Researcher: Which surface of the target does the binder cover?

Modeller: A patch of helices and loops on bacterial D-alanine--poly(phosphoribitol) ligase subunit 2, mixing charged, aromatic and aliphatic residues. Every structure and binding outcome here is computed, not measured.

Researcher: The target sequence is: MIDEKVLREKLRAYICKELIRDARYPLTDSEGVITGGLMDSFALAELAVYIEKEFGVYVPDADLTVGKMDTLDQMVARVMRE

The starting antibody Fv is: VH: QVQLQESGPGLVKPSETLSLTCTVSGFSVGGNLWHWVRQAPGKGLEWLGVIFRNGYTKYNTPFTSRLTISVDTSKNQFSLKLSSVTAADTAVYYCARGNNYILIHWGQGTLVTVSS VL: EIVLTQSPDFQSVTPKEKVTITCRASQSVSLYLHWYQQKPDQSPKLLIKHASTLLSGIPSRFSGSGSGTDFTLTINSLEAEDAATYYCQQTYQFPTTFGQGTKLEIK

H: and L: mark its heavy and light chains, and target residues have no prefix. Numbering is sequential along each chain. What is the net effect of isoleucine in place of H:Leu33 and proline in place of H:Arg53?

Modeller: A large predicted gain in binding. Isoleucine rests against Gly37 as leucine does, while proline gives up arginine's contact with Gly36. Elsewhere, H:Asn100 and L:His50 gain contacts with Asp40, and L:Tyr32 loses its hydrogen bond to Glu46. Neither edit can be credited alone. Both enter the parent sequence, the best design so far, on which each candidate is built.

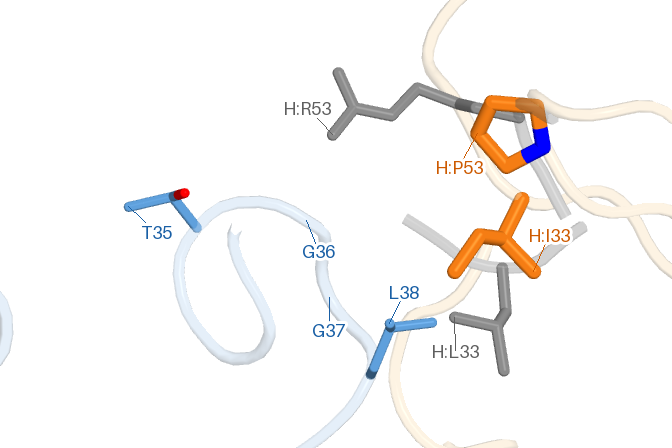
Isoleucine in place of H:Leu33 and proline in place of H:Arg53, with old side chains gray, new ones orange, and target residues Thr35 to Leu38 blue. Here and below, any dashes link polar atoms that lie close in one sampled model; some don't hold up in repeat predictions, and the text doesn't count them.

Researcher: With tyrosine in place of H:Asn54 and aspartate in place of L:Tyr92, is binding better, worse or the same?

Modeller: Far worse, by prediction. In the parent sequence, H:Asn54 hydrogen-bonds to Tyr25 and the L:Tyr92 backbone to Arg21. This candidate cannot be placed reliably, so its contacts are unknown.

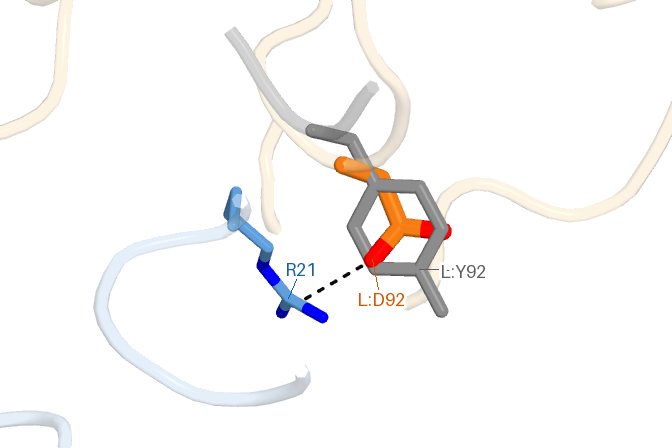
Aspartate in place of L:Tyr92, with Arg21.

Researcher: Is binding impaired by threonine in place of H:Asn54 and lysine in place of L:His50?

Modeller: Yes, severely in the model. Threonine keeps the Tyr25 hydrogen bond, but lysine trades histidine's contacts with Asp40 and Phe42 for a salt bridge to Glu46. The binder shifts and H:Tyr56 leaves Asp22, suggesting that a new charge pair need not repay a disturbed interface.

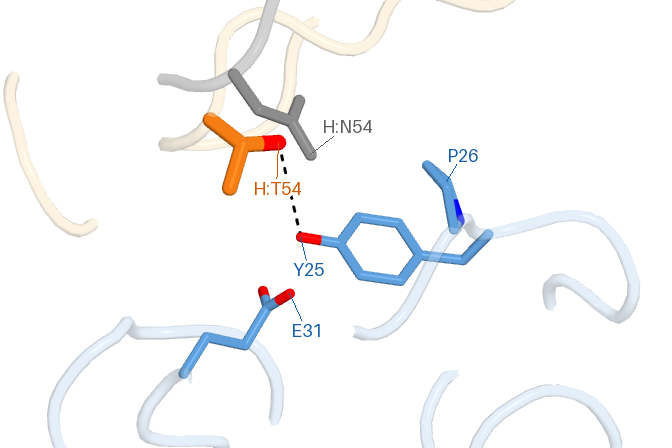
Threonine in place of H:Asn54, with Tyr25, Pro26 and Glu31.

Researcher: What is the net effect of asparagine in place of H:Lys58 and tryptophan in place of L:Thr91?

Modeller: Essentially none is predicted, so neither is kept. The salt bridge to Asp22 becomes a hydrogen bond, while tryptophan lies against Arg21, which threonine only grazes. H:Asn100 also moves from Met39 and Asp40 to Ile20 and Leu38. Gains and losses may cancel.

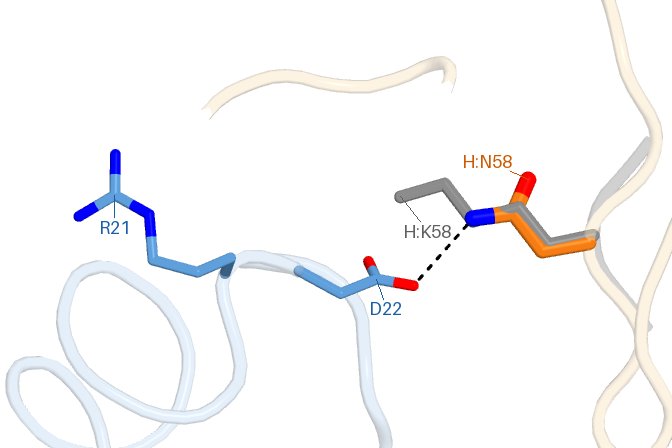
Asparagine in place of H:Lys58, with Arg21 and Asp22.

Researcher: Is tyrosine in place of H:Lys58 better, worse or the same?

Modeller: Worse, as computed. The ring still touches Asp22 but has no positive charge to pair with it, a plausible cost. H:Asn100 also loses its hydrogen bonds to Asp40 and the Met39 backbone.

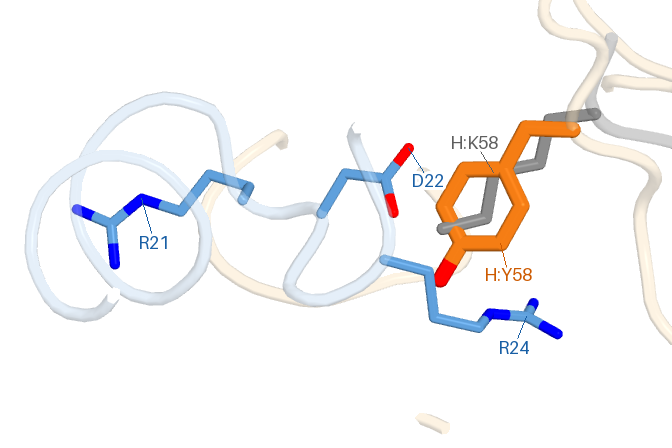
Tyrosine in place of H:Lys58, with Arg21, Asp22 and Arg24.

Researcher: Does binding suffer with methionine in place of H:Tyr56 and tyrosine in place of L:His50?

Modeller: Yes, the predicted loss is large. H:Tyr56 normally hydrogen-bonds to Asp22 and covers Arg24, Tyr25 and Pro26, while L:His50 bonds to Asp40 and meets Phe42. No dependable arrangement emerges for the candidate, and the blame cannot be divided.

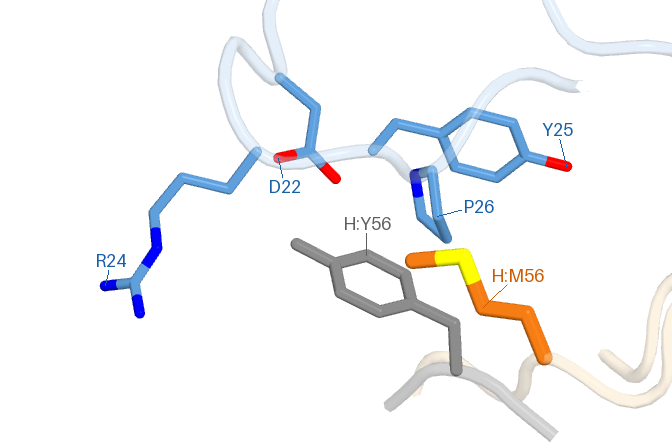
Methionine in place of H:Tyr56, with Asp22, Arg24, Tyr25 and Pro26.

Researcher: What is the net effect of arginine in place of H:Lys58?

Modeller: No appreciable change in predicted binding, so lysine stays. Arginine preserves the Asp22 salt bridge and also reaches Arg24, where repulsion between like charges may offset the added contact.

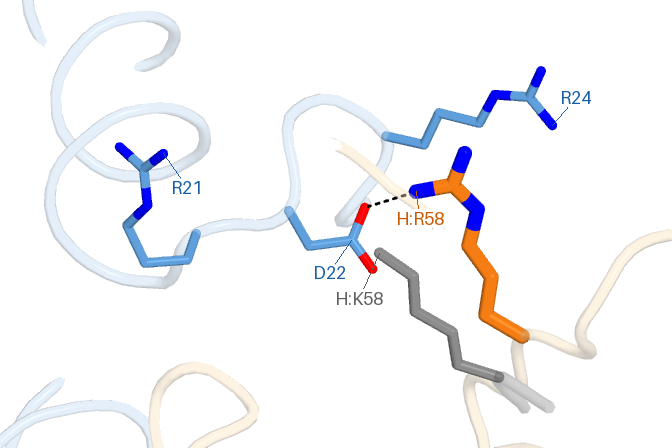
Arginine in place of H:Lys58, with Arg21, Asp22 and Arg24.

Researcher: How does a candidate with isoleucine in place of H:Asn54 and leucine in place of H:Tyr56 compare?

Modeller: It is predicted to bind far worse. Neither aliphatic side chain can supply the original hydrogen bonds to Tyr25 and Asp22. That is a chemical inference, since the candidate's position on the target is uncertain.

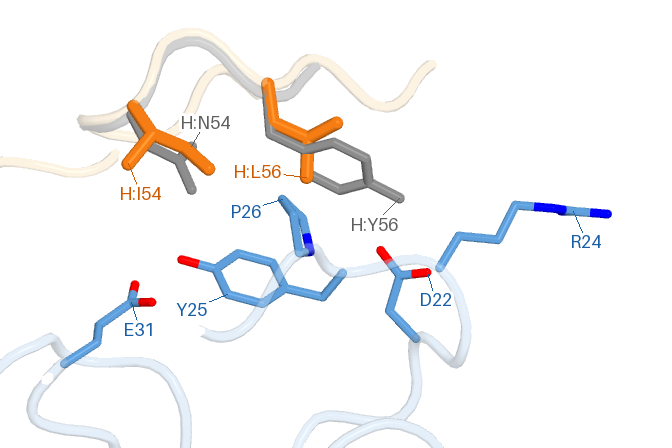
Isoleucine in place of H:Asn54 and leucine in place of H:Tyr56, overlaid on the parent sequence's pose, with Asp22, Tyr25 and Glu31.

Researcher: Is binding impaired by threonine in place of H:Asn100?

Modeller: Not at all; predicted binding is enhanced, and threonine joins the parent sequence. This CDR-H3 position keeps its backbone hydrogen bond with Gly37 but exchanges bonds to Asp40 and the Met39 backbone for packing against Ile20 and Leu38. Threonine's methyl group probably suits those hydrophobic neighbours. L:Lys49 also gains a salt bridge to Asp40.

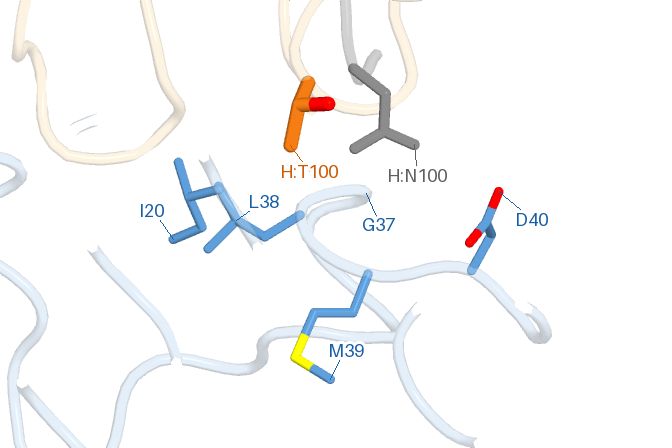
Threonine in place of H:Asn100, with Ile20 and Gly37 to Asp40.

Researcher: What is the net effect of glutamine in place of H:Asn99?

Modeller: A large predicted loss. Asparagine only brushes Gly37, Met39 and Asp40, while the longer glutamine settles against Asp40. These contacts do not explain the drop.

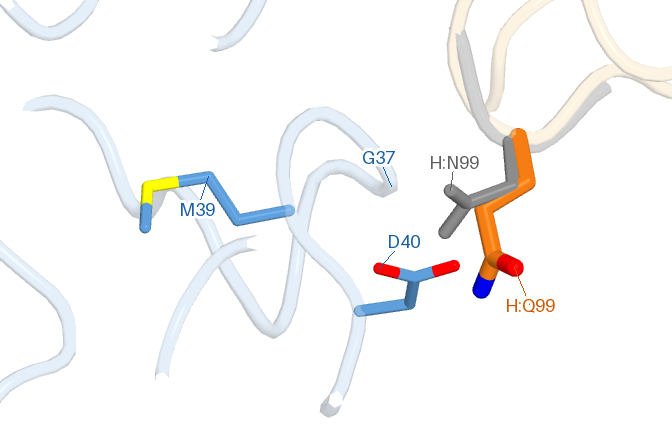
Glutamine in place of H:Asn99, with Gly37, Met39 and Asp40.

Researcher: Is glutamine in place of H:Asn99, together with asparagine in place of H:Thr100, better, worse or the same?

Modeller: Far worse than the parent sequence, by prediction. Glutamine now meets Gly37, and asparagine touches Leu38 and Met39 but lacks threonine's Ile20 contact. Each residue is also disfavoured separately, so both may contribute.

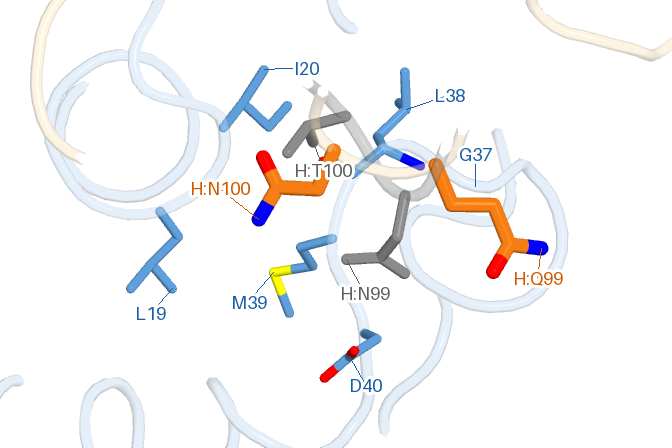
Glutamine in place of H:Asn99 and asparagine in place of H:Thr100, with Ile20 and Gly37 to Asp40.

Researcher: Is binding impaired by phenylalanine in place of H:Tyr56 and threonine in place of L:Leu31?

Modeller: Yes, greatly in the prediction, which yields no trustworthy pose. Phenylalanine lacks the hydroxyl for bonding to Asp22, and threonine offers Phe42 less hydrophobic surface than leucine does. Either could matter.

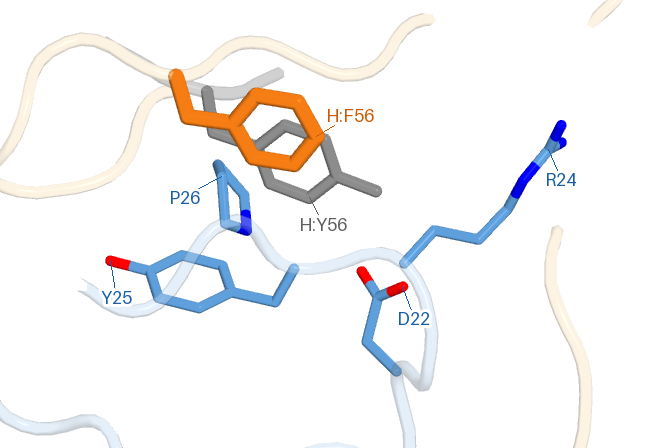
Phenylalanine in place of H:Tyr56, with Asp22, Tyr25 and Pro26.

Researcher: What is the net effect of leucine in place of H:Asn99?

Modeller: A loss in modelled binding. Leucine presses against Gly37 and Asp40, which asparagine scarcely reaches. Since glutamine fares poorly too, this spot may disfavour extra bulk, whether polar or nonpolar.

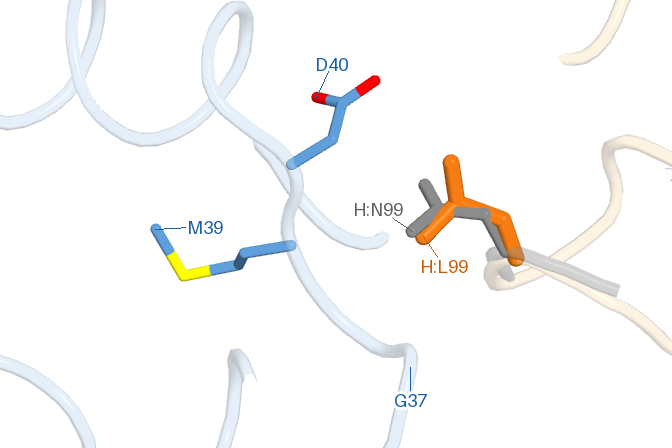
Leucine in place of H:Asn99, with Gly37, Met39 and Asp40.

Researcher: With isoleucine in place of H:Lys58 and tyrosine in place of H:Thr100, is binding better, worse or the same?

Modeller: Far worse, as computed. Isoleucine touches Asp22 without the salt bridge. Tyrosine adds hydrogen bonds to Arg21 and the Leu19 backbone, but forfeits the Ile20 packing and the Gly37 backbone bond. The new bonds apparently fail to compensate.

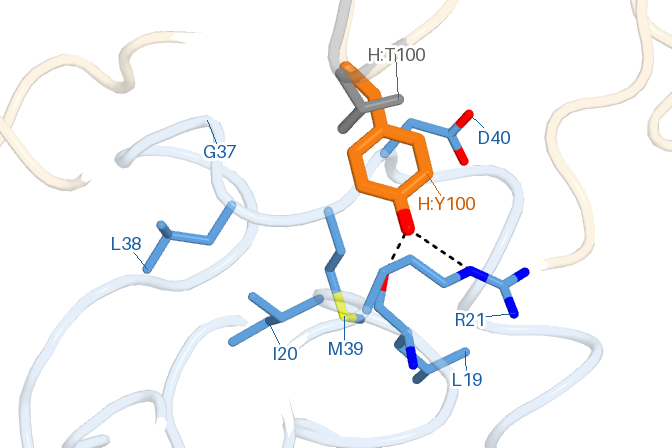
Tyrosine in place of H:Thr100, with the old binder overlaid on the new pose beside Leu19 to Arg21 and Gly37 to Asp40.

Researcher: Does binding suffer with arginine in place of H:Phe52 and glutamate in place of H:Tyr56?

Modeller: Yes, predicted binding falls sharply, and the complex has no reliable geometry. The edits remove rings that together cover Tyr25, Pro26 and Leu38, and glutamate might also repel Asp22.

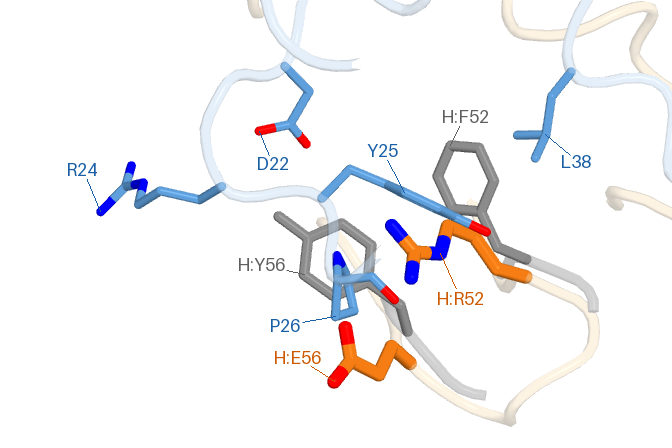
Arginine in place of H:Phe52 and glutamate in place of H:Tyr56, overlaid on the parent sequence's pose, with Asp22, Tyr25, Pro26 and Leu38.

Researcher: What is the net effect of proline in place of H:Gly31 and valine in place of H:Ile33?

Modeller: A predicted gain, and both enter the parent sequence. Proline, like glycine, only skims Thr35 and Gly36. Valine keeps Gly37 but releases Leu38. Meanwhile H:Pro53 reaches Gly36, H:Asn54 meets Glu31 and H:Asn99 meets Gly37, although L:Lys49 loses its salt bridge. The heavy chain may be sitting more snugly.

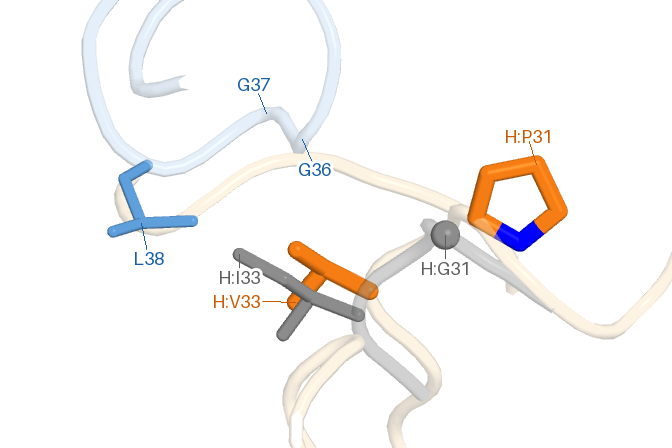
Proline in place of H:Gly31 and valine in place of H:Ile33, with Gly36 to Leu38.

Researcher: How does a candidate with glycine in place of H:Pro31 and asparagine in place of H:Thr100 compare?

Modeller: Its expected binding is far worse. Glycine hardly contacts the target. Asparagine meets Met39 but loses threonine's packing against Ile20 and Leu38 and its side-chain hydrogen bonds to the Gly37 and Leu38 backbone. That fits the earlier preference for threonine, though glycine may contribute.

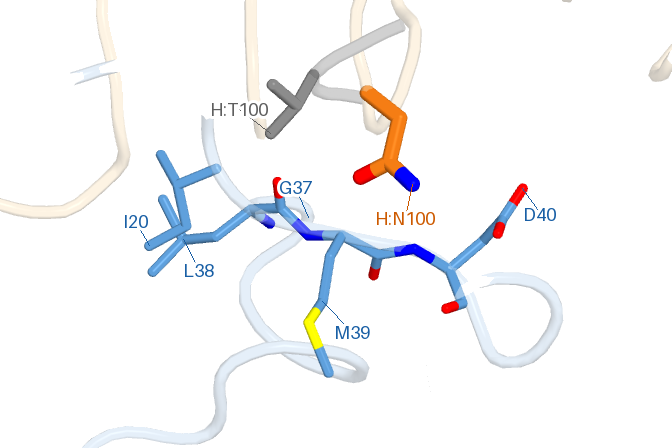
Asparagine in place of H:Thr100, with Ile20 and Gly37 to Asp40.

Researcher: Is binding impaired by isoleucine in place of H:Val33?

Modeller: Yes, heavily in the model. Isoleucine regains Leu38 and the L:Lys49 salt bridge returns, but H:Pro53 leaves Gly36, H:Asn54 leaves Glu31, and H:Thr100 loses its side-chain bond to Gly37. One extra carbon seems to disturb the neighbours' fit, at least alongside H:Pro31.

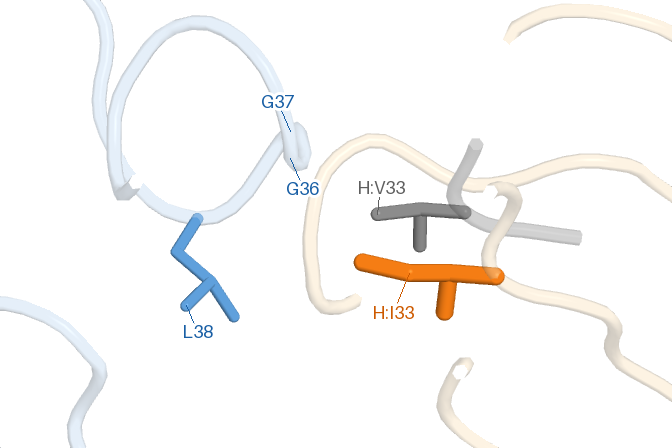
Isoleucine in place of H:Val33, with Gly36 to Leu38.

Researcher: Which design is best overall?

Modeller: The one carrying H:Pro31, H:Val33, H:Pro53 and H:Thr100. It has a confidently modelled interface and is predicted to bind far better than the start. Its sequence is: VH: QVQLQESGPGLVKPSETLSLTCTVSGFSVGPNVWHWVRQAPGKGLEWLGVIFPNGYTKYNTPFTSRLTISVDTSKNQFSLKLSSVTAADTAVYYCARGNTYILIHWGQGTLVTVSS VL: EIVLTQSPDFQSVTPKEKVTITCRASQSVSLYLHWYQQKPDQSPKLLIKHASTLLSGIPSRFSGSGSGTDFTLTINSLEAEDAATYYCQQTYQFPTTFGQGTKLEIK

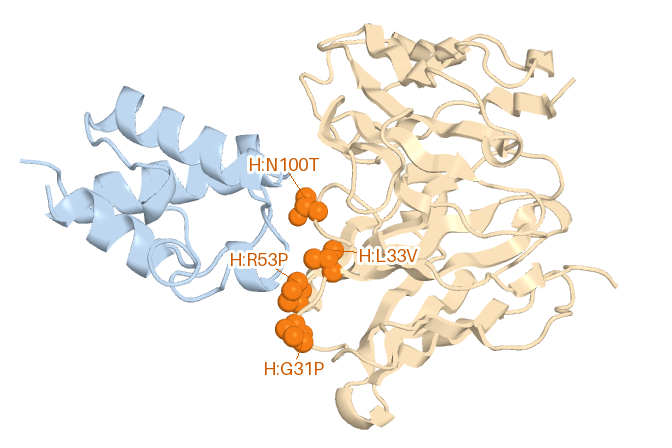
The final complex, with the target pale blue, the binder pale orange and side chains that differ from the start as orange spheres.

Researcher: What does this target want from a binder?

Modeller: Around Gly37 and Leu38, the predictions favour compact side chains: H:Val33, H:Asn99, and H:Thr100, which combines hydrophobic packing with hydrogen bonds to the target's backbone. Neither proline's contribution is isolated. Around Asp22 and Tyr25, they favour the rings of H:Phe52 and H:Tyr56 and hydrogen bonding from H:Asn54 and H:Tyr56, though that evidence comes from paired edits. Asp22 also appears to want a charged or hydrogen-bonding partner, with H:Lys58 and arginine there about equal.

H:Tyr101 covers Leu19, Met39, Asp40 and Ala43. L:Leu31, L:Tyr32 and L:His50 surround Phe42, while L:Tyr92 and L:Phe94 lie against Arg21. The predictions argue against enlarging H:Val33 or H:Asn99, stripping the CDR-H2 rings, or leaving Asp22 short of polar partners, even when an edit adds contacts of its own.